The target is a DUF4440 domain-containing protein from Tessaracoccus, possibly just one domain of it: MDKASGQDVVRLEKELLTSPTRANAARLELLFHPEFTEVGRSGRLWSRKQIIAGLLSEDEWPKVATEDWNVQELSHKVVMVTYQARQGLRVSRHVSIWIRGKAGLQLRYHHATIVPDVALSR

The starting nanobody, numbered sequentially along its chain: EVQLVESGGGLVQAGGSLRLSCAASGRTDSIDAMGWFRQAPGKERTFVARISRDDGSTYYADSVKGRFTISRDNAKNTVYLQMNSLKPEDTAIYYCAASVYGYGGLFKVYWGQGTQVTVSS

Predicted structure:
Amino acid sequence: MDKASGQDVVRLEKELLTSPTRANAARLELLFHPEFTEVGRSGRLWSRKQIIAGLLSEDEWPKVATEDWNVQELSHKVVMVTYQARQGLRVSRHVSIWIRGKAGLQLRYHHATIVPDVALSR
Amino acid sequence: EVQLVESGGGLVQAGGSLRLSCAASGRTDSIDAMGWFRQAPGKERTFVARISRDDGSTYYADSVKGRFTISRDNAKNTVYLQMNSLKPEDTAIYYCAASVYGYGGLFKVYWGQGTQVTVSS
Repeated sequence: MDKASGQDVVRLEKELLTSPTRANAARLELLFHPEFTEVGRSGRLWSRKQIIAGLLSEDEWPKVATEDWNVQELSHKVVMVTYQARQGLRVSRHVSIWIRGKAGLQLRYHHATIVPDVALSR
Repeated sequence: EVQLVESGGGLVQAGGSLRLSCAASGRTDSIDAMGWFRQAPGKERTFVARISRDDGSTYYADSVKGRFTISRDNAKNTVYLQMNSLKPEDTAIYYCAASVYGYGGLFKVYWGQGTQVTVSS
């Protein structure tokens, strides 16, 4: 896989994190794999339907700072991306699995874990 | 939606104490943590202290450790910041913040209007 494909995954991940896409039903349906699931920071498992409905119910987009991005092509069709997110009182580590299909890249899995006892003023 | 109302700010002499309060209302069942930030004149808003709702664990910025104590009253959905041994450099607008579990692996962060703390020498 070339470096441009890795940059596409990071761009798509950021689109889901902080853009008007979180309120755009057609775009969300395109980006989320049919079998998508997520484990949220509370440890709760969410289905694709639950996540899309939840995103569409939000009143405002979150403000988040991201750092420590890493992209690994696990196979020709499977890309893993990891990063750290900072949002006010919390820092979290994230992993996403993106699947390359005929219609483009789709998010297959996302997992977020709170990072305890981390300096918030770096 | 969560609404946050701060109180307890004011003018105090260096070495003195103040206690800030922040009451949360609205949909408070999804609050993960509450805490305080401050913004000194001409500077960015910076972290002061956090208290987690589930286990009451606390975390402090290095600049306030040993002088400030964050605590909570879960029955009132209120957090407090006890500020002792105040210094002129603690002068700032103090903002209450609440972290609420969101969707897509993110939090929603809510802010109060802020309360002024002025420490005179």

Every structure and every effect on binding described here is computed, not measured.

Trial 1 is Tyr103→Ile + Phe107→Gln, in the nanobody's CDR3. Tyr103 lies against target Trp46, Gly54, Leu55 and Glu58, and Phe107 against target Arg41, Arg90 and Ile114. If only variants predicted to improve binding are kept, does this one qualify?

It doesn't; predicted binding falls sharply, and the starting design remains the reference. Ile103 trades target Glu58 for Ile51, and Gln107 loses target Ile114. Broad aromatic rings probably cover these surfaces better.

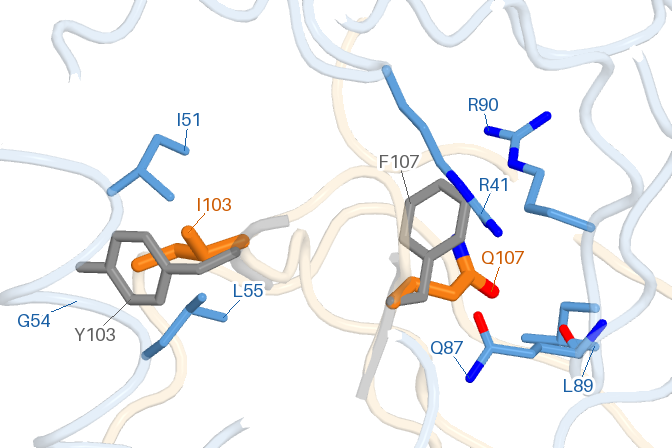
Tyr103→Ile + Phe107→Gln near target Arg41, Leu55 and Arg90, with old side chains gray, new ones orange and target residues blue. Here and below, any dashes link polar atoms that lie close in one sampled model; the discussion ignores those that don't recur across predictions.

Trial 2 is Tyr103→Val + Gly104→Arg + Gly105→Met + Leu106→Phe. Besides Tyr103's contacts, both glycine backbones hydrogen-bond to target Glu38, and Leu106 touches target Leu17, Pro62 and Gln87. What happens to binding?

It likely drops steeply. Val103 keeps only target Trp46, and Phe106 loses Pro62. Arg104 forms a salt bridge with target Glu58 and Met105 reaches His110, apparently too little compensation.

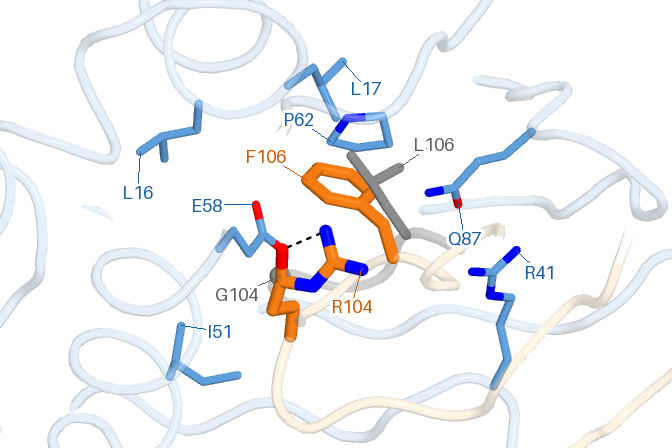
Leu106→Phe and Gly104→Arg near target Leu17, Glu58 and Pro62.

Trial 3, Tyr101→Gln + Gly105→Glu, replaces a ring resting on target Arg41 and a glycine bonded to target Glu38 and Arg41. Is it an improvement or a regression?

A large predicted regression. Gln101 still touches Arg41, but Glu105 puts a negative charge beside Glu38, and repulsion is a plausible cause.

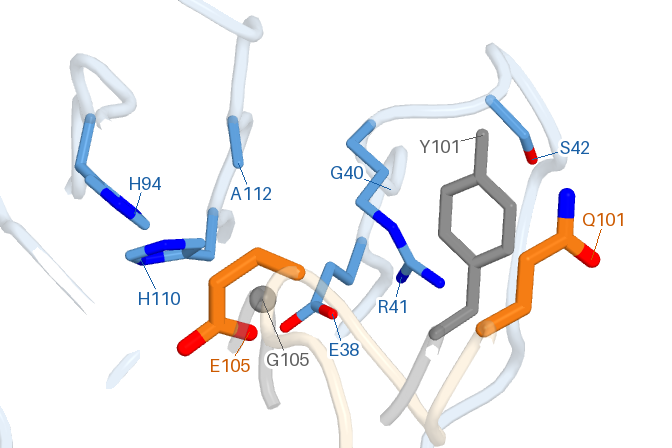
Gly105→Glu + Tyr101→Gln near target Glu38, Arg41 and His110.

Trial 4 is Ser52→Asp + Ser99→Asn + Tyr101→Asp + Tyr103→Trp. Ser52, in CDR2, hydrogen-bonds to target Arg90, while Ser99 touches target Leu89, Tyr101 Arg41, and Tyr103 the patch around Trp46. Good or bad for binding?

Good, in the prediction, and this variant becomes the reference. Asp52 and Asp101 form salt bridges with target Arg90 and Arg41, respectively. Asn99 hydrogen-bonds to the target backbone at Gln87 and Leu89, and Trp103 adds target Ile51. Pairing acids with arginines plausibly helps, though no single mutation can take the credit.

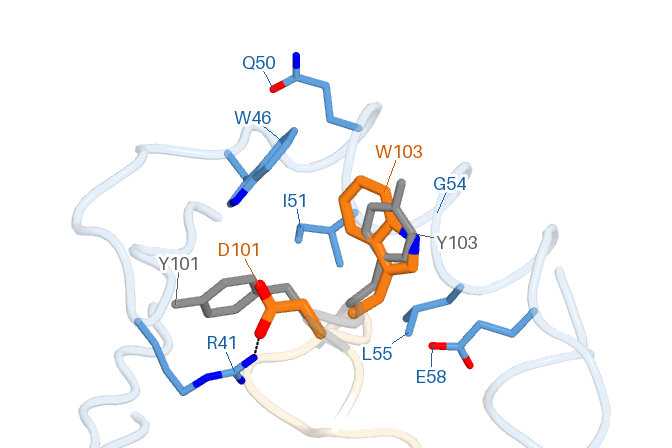
Tyr103→Trp and Tyr101→Asp near target Arg41, Trp46 and Ile51.

Trial 5, Asp32→Leu + Gly35→Ser, alters CDR1, where Asp32 forms a salt bridge with target Arg90 and Gly35 grazes target Leu89. Does it qualify as a gain?

No; expected binding is much weaker. The nanobody shifts, Leu32 settles against target Arg41, Ser42 and Ile114, and Ser35 finds no lasting partner. Hydrophobic contact seems a poor substitute for the charge pair.

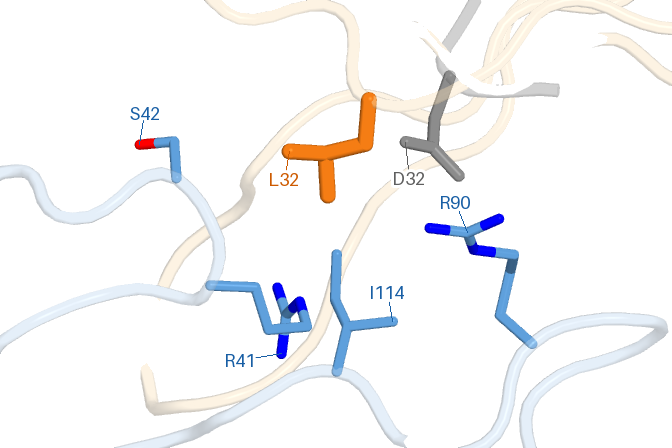
Asp32→Leu near target Arg41, Arg90 and Ile114.

Trial 6 is Asp52→Ser + Gly102→Asn. Asp52 pairs with target Arg90, and Gly102 only brushes target Arg41 and Trp61. Which way does binding move?

It likely goes down. Ser52 makes just a hydrogen bond to Arg90. Asn102 bonds to target Glu58, while Trp103 loses its own bond there. The result is consistent with a useful charge at 52, although Asn102 may share responsibility.

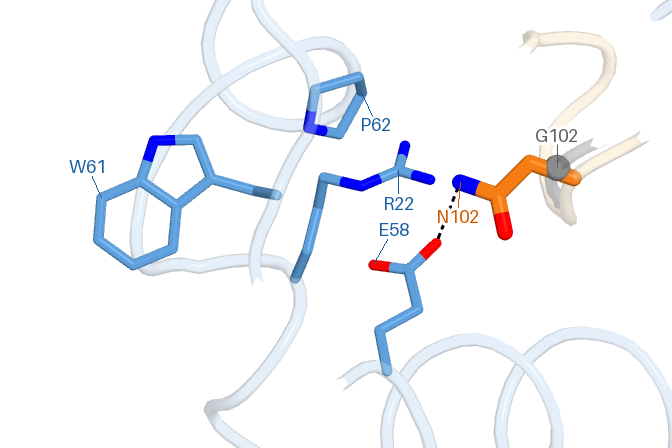
Gly102→Asn near target Glu58 and Trp61.

Trial 7 is Arg50→Gly + Asp52→Glu + Gly105→Arg + Leu106→His. In CDR2, Arg50 holds target Leu89 and Asp117, and Asp52 holds Arg90. Gly105 skims target Glu38, and Leu106 touches target Leu17, Trp61, Val64 and Gln87. Does this improve on the reference or regress?

It regresses badly in the model, and the nanobody shifts. Glu52 keeps its salt bridge and Arg105 pairs with target Glu13 and Glu38, but Gly50 loses steady contact and His106 retains only a backbone bond. The new charge pairs apparently cannot offset the lost packing.

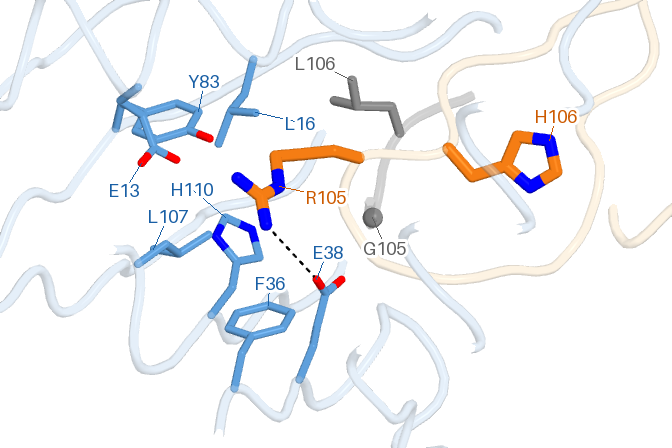
Gly105→Arg and Leu106→His near target Glu13, Glu38 and His110.

Trial 8 is Asn99→Asp + Phe107→Tyr. Asn99 bonds to the target backbone at Gln87 and Leu89, and Phe107 sits among target Arg41, Gln87, Arg90 and Ile114. Is that good or bad for binding?

Very bad, by prediction. Asp99 trades the Gln87 bond for one to Arg90's backbone, and Tyr107 bonds to Arg41 but leaves Ile114. Aspartate lacks asparagine's side-chain hydrogen-bond donor, and the added hydroxyl may displace the ring; either could matter.

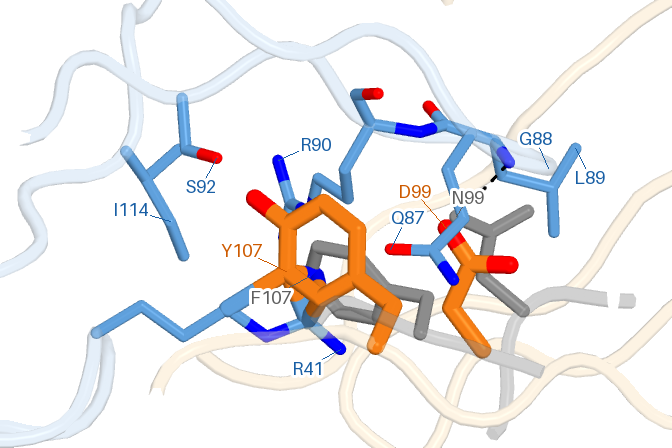
Phe107→Tyr + Asn99→Asp near target Gln87, Leu89 and Ile114.

Trial 9 is Gly35→Gln + Arg50→Glu + Tyr59→His + Phe107→Gln. Gly35 and Arg50 meet target Leu89, Arg50 and Tyr59 meet target Asp117, and Phe107 lies between target Arg41 and Arg90. Does this variant make the cut?

It doesn't; predicted binding is far poorer. The model cannot place the nanobody reliably, so there are no new contacts to explain the loss.

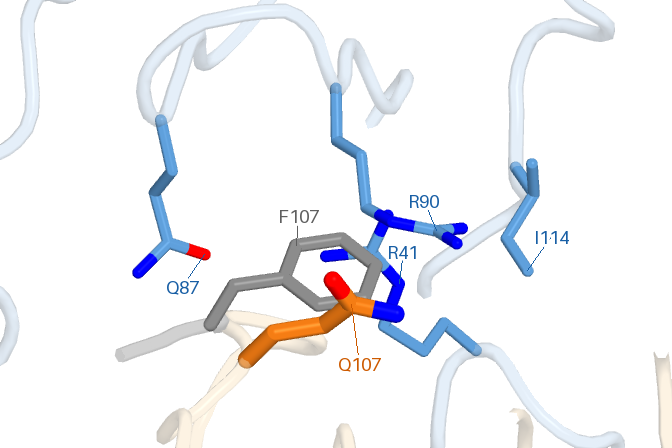
Phe107→Gln near target Arg41, Arg90 and Ile114.

Trial 10, Gly104→Ala + Phe107→Val, changes a glycine whose backbone bonds to target His110 and the ring that reaches target Arg90 and Ile114. What becomes of binding?

It is expected to fall a long way. Ala104 touches target Leu55, but Val107 loses both Arg90 and Ile114, and Asp101's salt bridge disappears. Valine is probably too short to span this site.

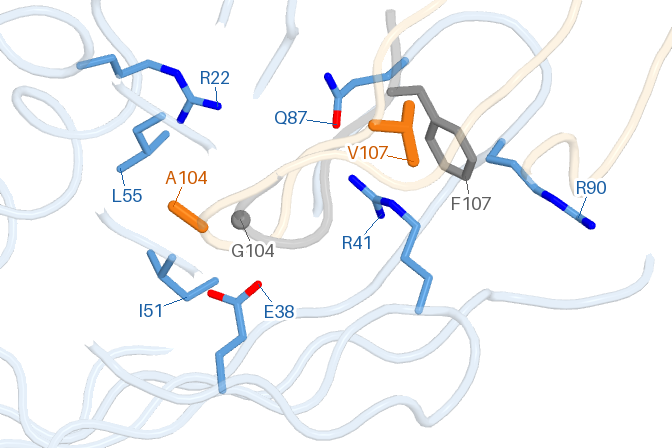
Phe107→Val + Gly104→Ala near target Arg41, Leu55 and Arg90.

Trial 11 is Trp103→Ser + Leu106→Ala. Trp103 covers target Trp46, Ile51, Gly54, Leu55 and Glu58, and Leu106 covers target Leu17, Trp61, Val64 and Gln87. Improvement or regression?

A severe regression in computed binding. Of those surfaces, Ser103 keeps only Trp46 and Ala106 only Trp61. Shrinking both side chains presumably leaves too little hydrophobic surface buried.

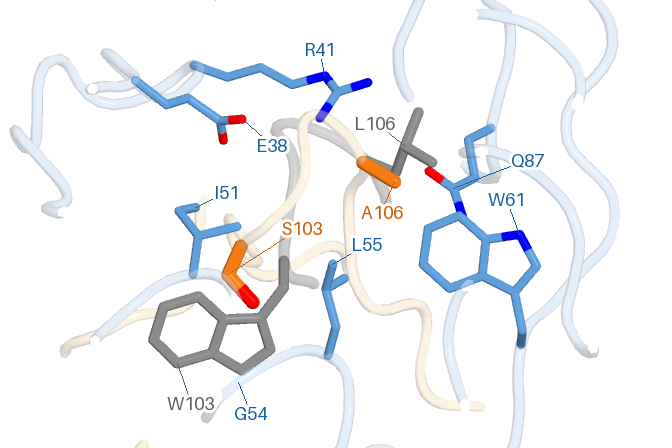
Trp103→Ser + Leu106→Ala near target Ile51, Leu55 and Trp61.

Trial 12 is Asn99→Ser + Trp103→Tyr + Gly105→Asn + Lys108→Phe. Asn99 and Lys108 bond to target backbone, the latter at Glu60, while Trp103 covers the Trp46 patch and Gly105 lies near target Glu38. Good or bad?

Markedly bad, as modelled. The nanobody docks differently: Tyr103 moves to target Glu13 and Leu16, Ser99 meets Arg90, Asn105 Arg41, and Phe108 Gln87. Since the starting design already has Ser99 and Tyr103, the other two mutations are likelier causes of the rearrangement.

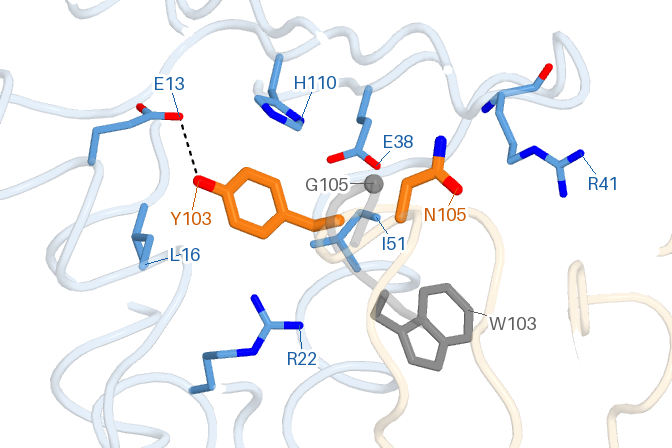
Trp103→Tyr and Gly105→Asn near target Glu13, Leu16 and Arg41.

Trial 13 is Asp32→Tyr + Gly35→Glu + Gly104→Asp + Phe107→Ala. Asp32 and Phe107 both engage target Arg90, Gly35 grazes target Leu89, and Gly104 bonds to target His110. Is this one worth keeping?

No; predicted binding declines heavily. Glu35 takes over the Arg90 salt bridge, Tyr32 moves to target Arg41, and Asp104 pairs with target Arg22. However, Ala107 covers little, and the nanobody shifts, pulling framework Phe37 and Phe47 off Leu89. Lost packing again seems to outweigh new salt bridges.

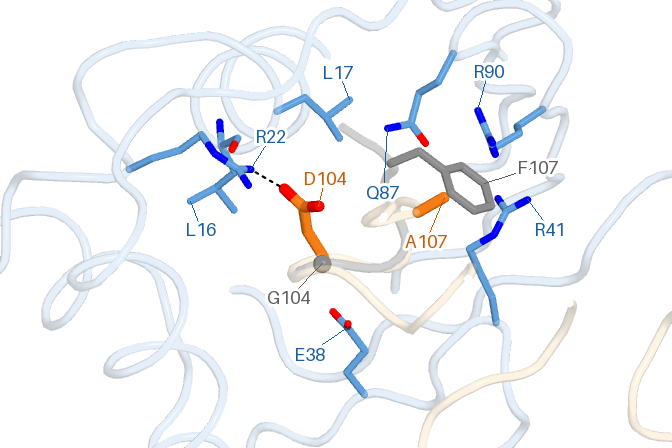
Gly104→Asp and Phe107→Ala near target Arg22, Arg41 and Arg90.

Trial 14 is Trp103→Tyr + Gly104→Tyr. Trp103 spans the target from Trp46 to Glu58, while Gly104 offers only its backbone bond to target His110. How does binding respond?

It likely goes up, making this the reference. Tyr103 keeps most of the patch. Tyr104 nestles against target Leu16, Leu17, Phe32, Leu107 and His110, and hydrogen-bonds to target Glu13 and Ser96. A ring with a polar tip suits that mixed pocket and probably drives the gain, although it is not tested alone.

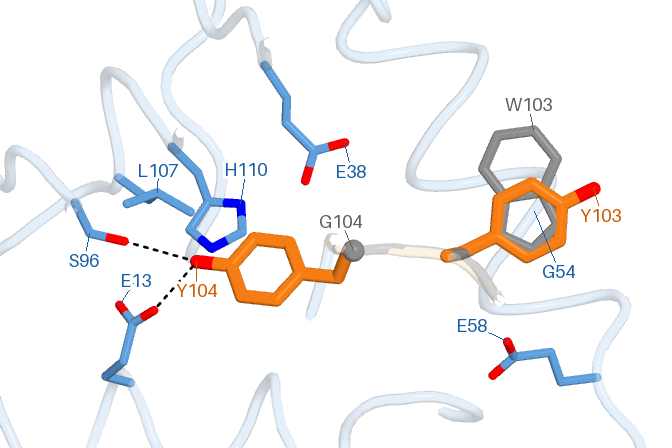
Gly104→Tyr + Trp103→Tyr near target Glu13, Ser96 and Leu107.

Trial 15 is Asp32→Asn + Tyr59→Trp + Tyr103→Phe + Tyr104→Arg. Asp32 pairs with target Arg90, Tyr59 touches target Asp117, Tyr103 covers the Trp46 patch, and Tyr104 fills the pocket by target Glu13. Is this a step forward or back?

A long step back, the model predicts. Trp59 still touches Asp117, but Asn32 makes only a hydrogen bond and Phe103 loses target Leu55 and Glu58. Arg104 pairs with target Glu13 and Glu38 yet loses Leu17, Phe32 and Leu107, suggesting that charge cannot replace the ring's fit.

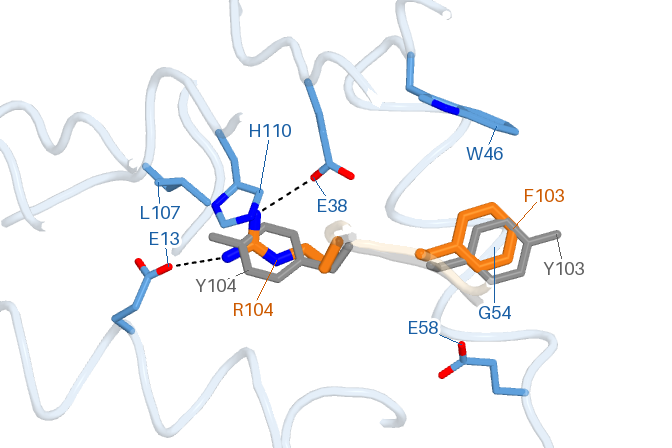
Tyr104→Arg and Tyr103→Phe near target Glu13, Glu38 and Trp46.

The best design is that of trial 14, which carries Ser52→Asp + Ser99→Asn + Tyr101→Asp + Gly104→Tyr and is predicted to bind far better than the start: EVQLVESGGGLVQAGGSLRLSCAASGRTDSIDAMGWFRQAPGKERTFVARIDRDDGSTYYADSVKGRFTISRDNAKNTVYLQMNSLKPEDTAIYYCAANVDGYYGLFKVYWGQGTQVTVSS

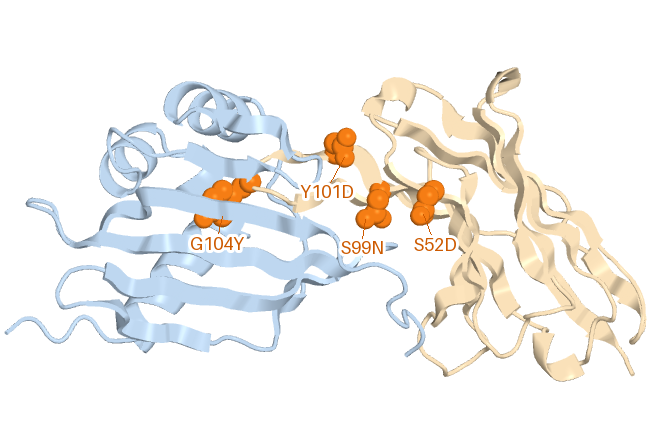
The final complex, with the target pale blue, the nanobody pale orange and side chains that differ from the start as orange spheres.

The predictions favor a binder whose CDR3 carries most of the interface: tyrosine or tryptophan at 103 for the target's Trp46 patch, tyrosine at 104 for the pocket by target Glu13 and Leu17, leucine at 106, and phenylalanine at 107 reaching target Ile114. They also favor aspartates at binder positions 32 and 52 facing target Arg90, and at 101 facing target Arg41. Around target Leu89, the preferred arrangement has binder Asn99 and Arg50 bonding to the backbone, with framework Phe37 and Phe47 alongside.

They disfavor shrinking the large hydrophobic side chains, removing those acids, replacing binder Gly35 or Gly105, and trading packing for extra salt bridges. Because every trial combines mutations, each single-position preference remains an inference.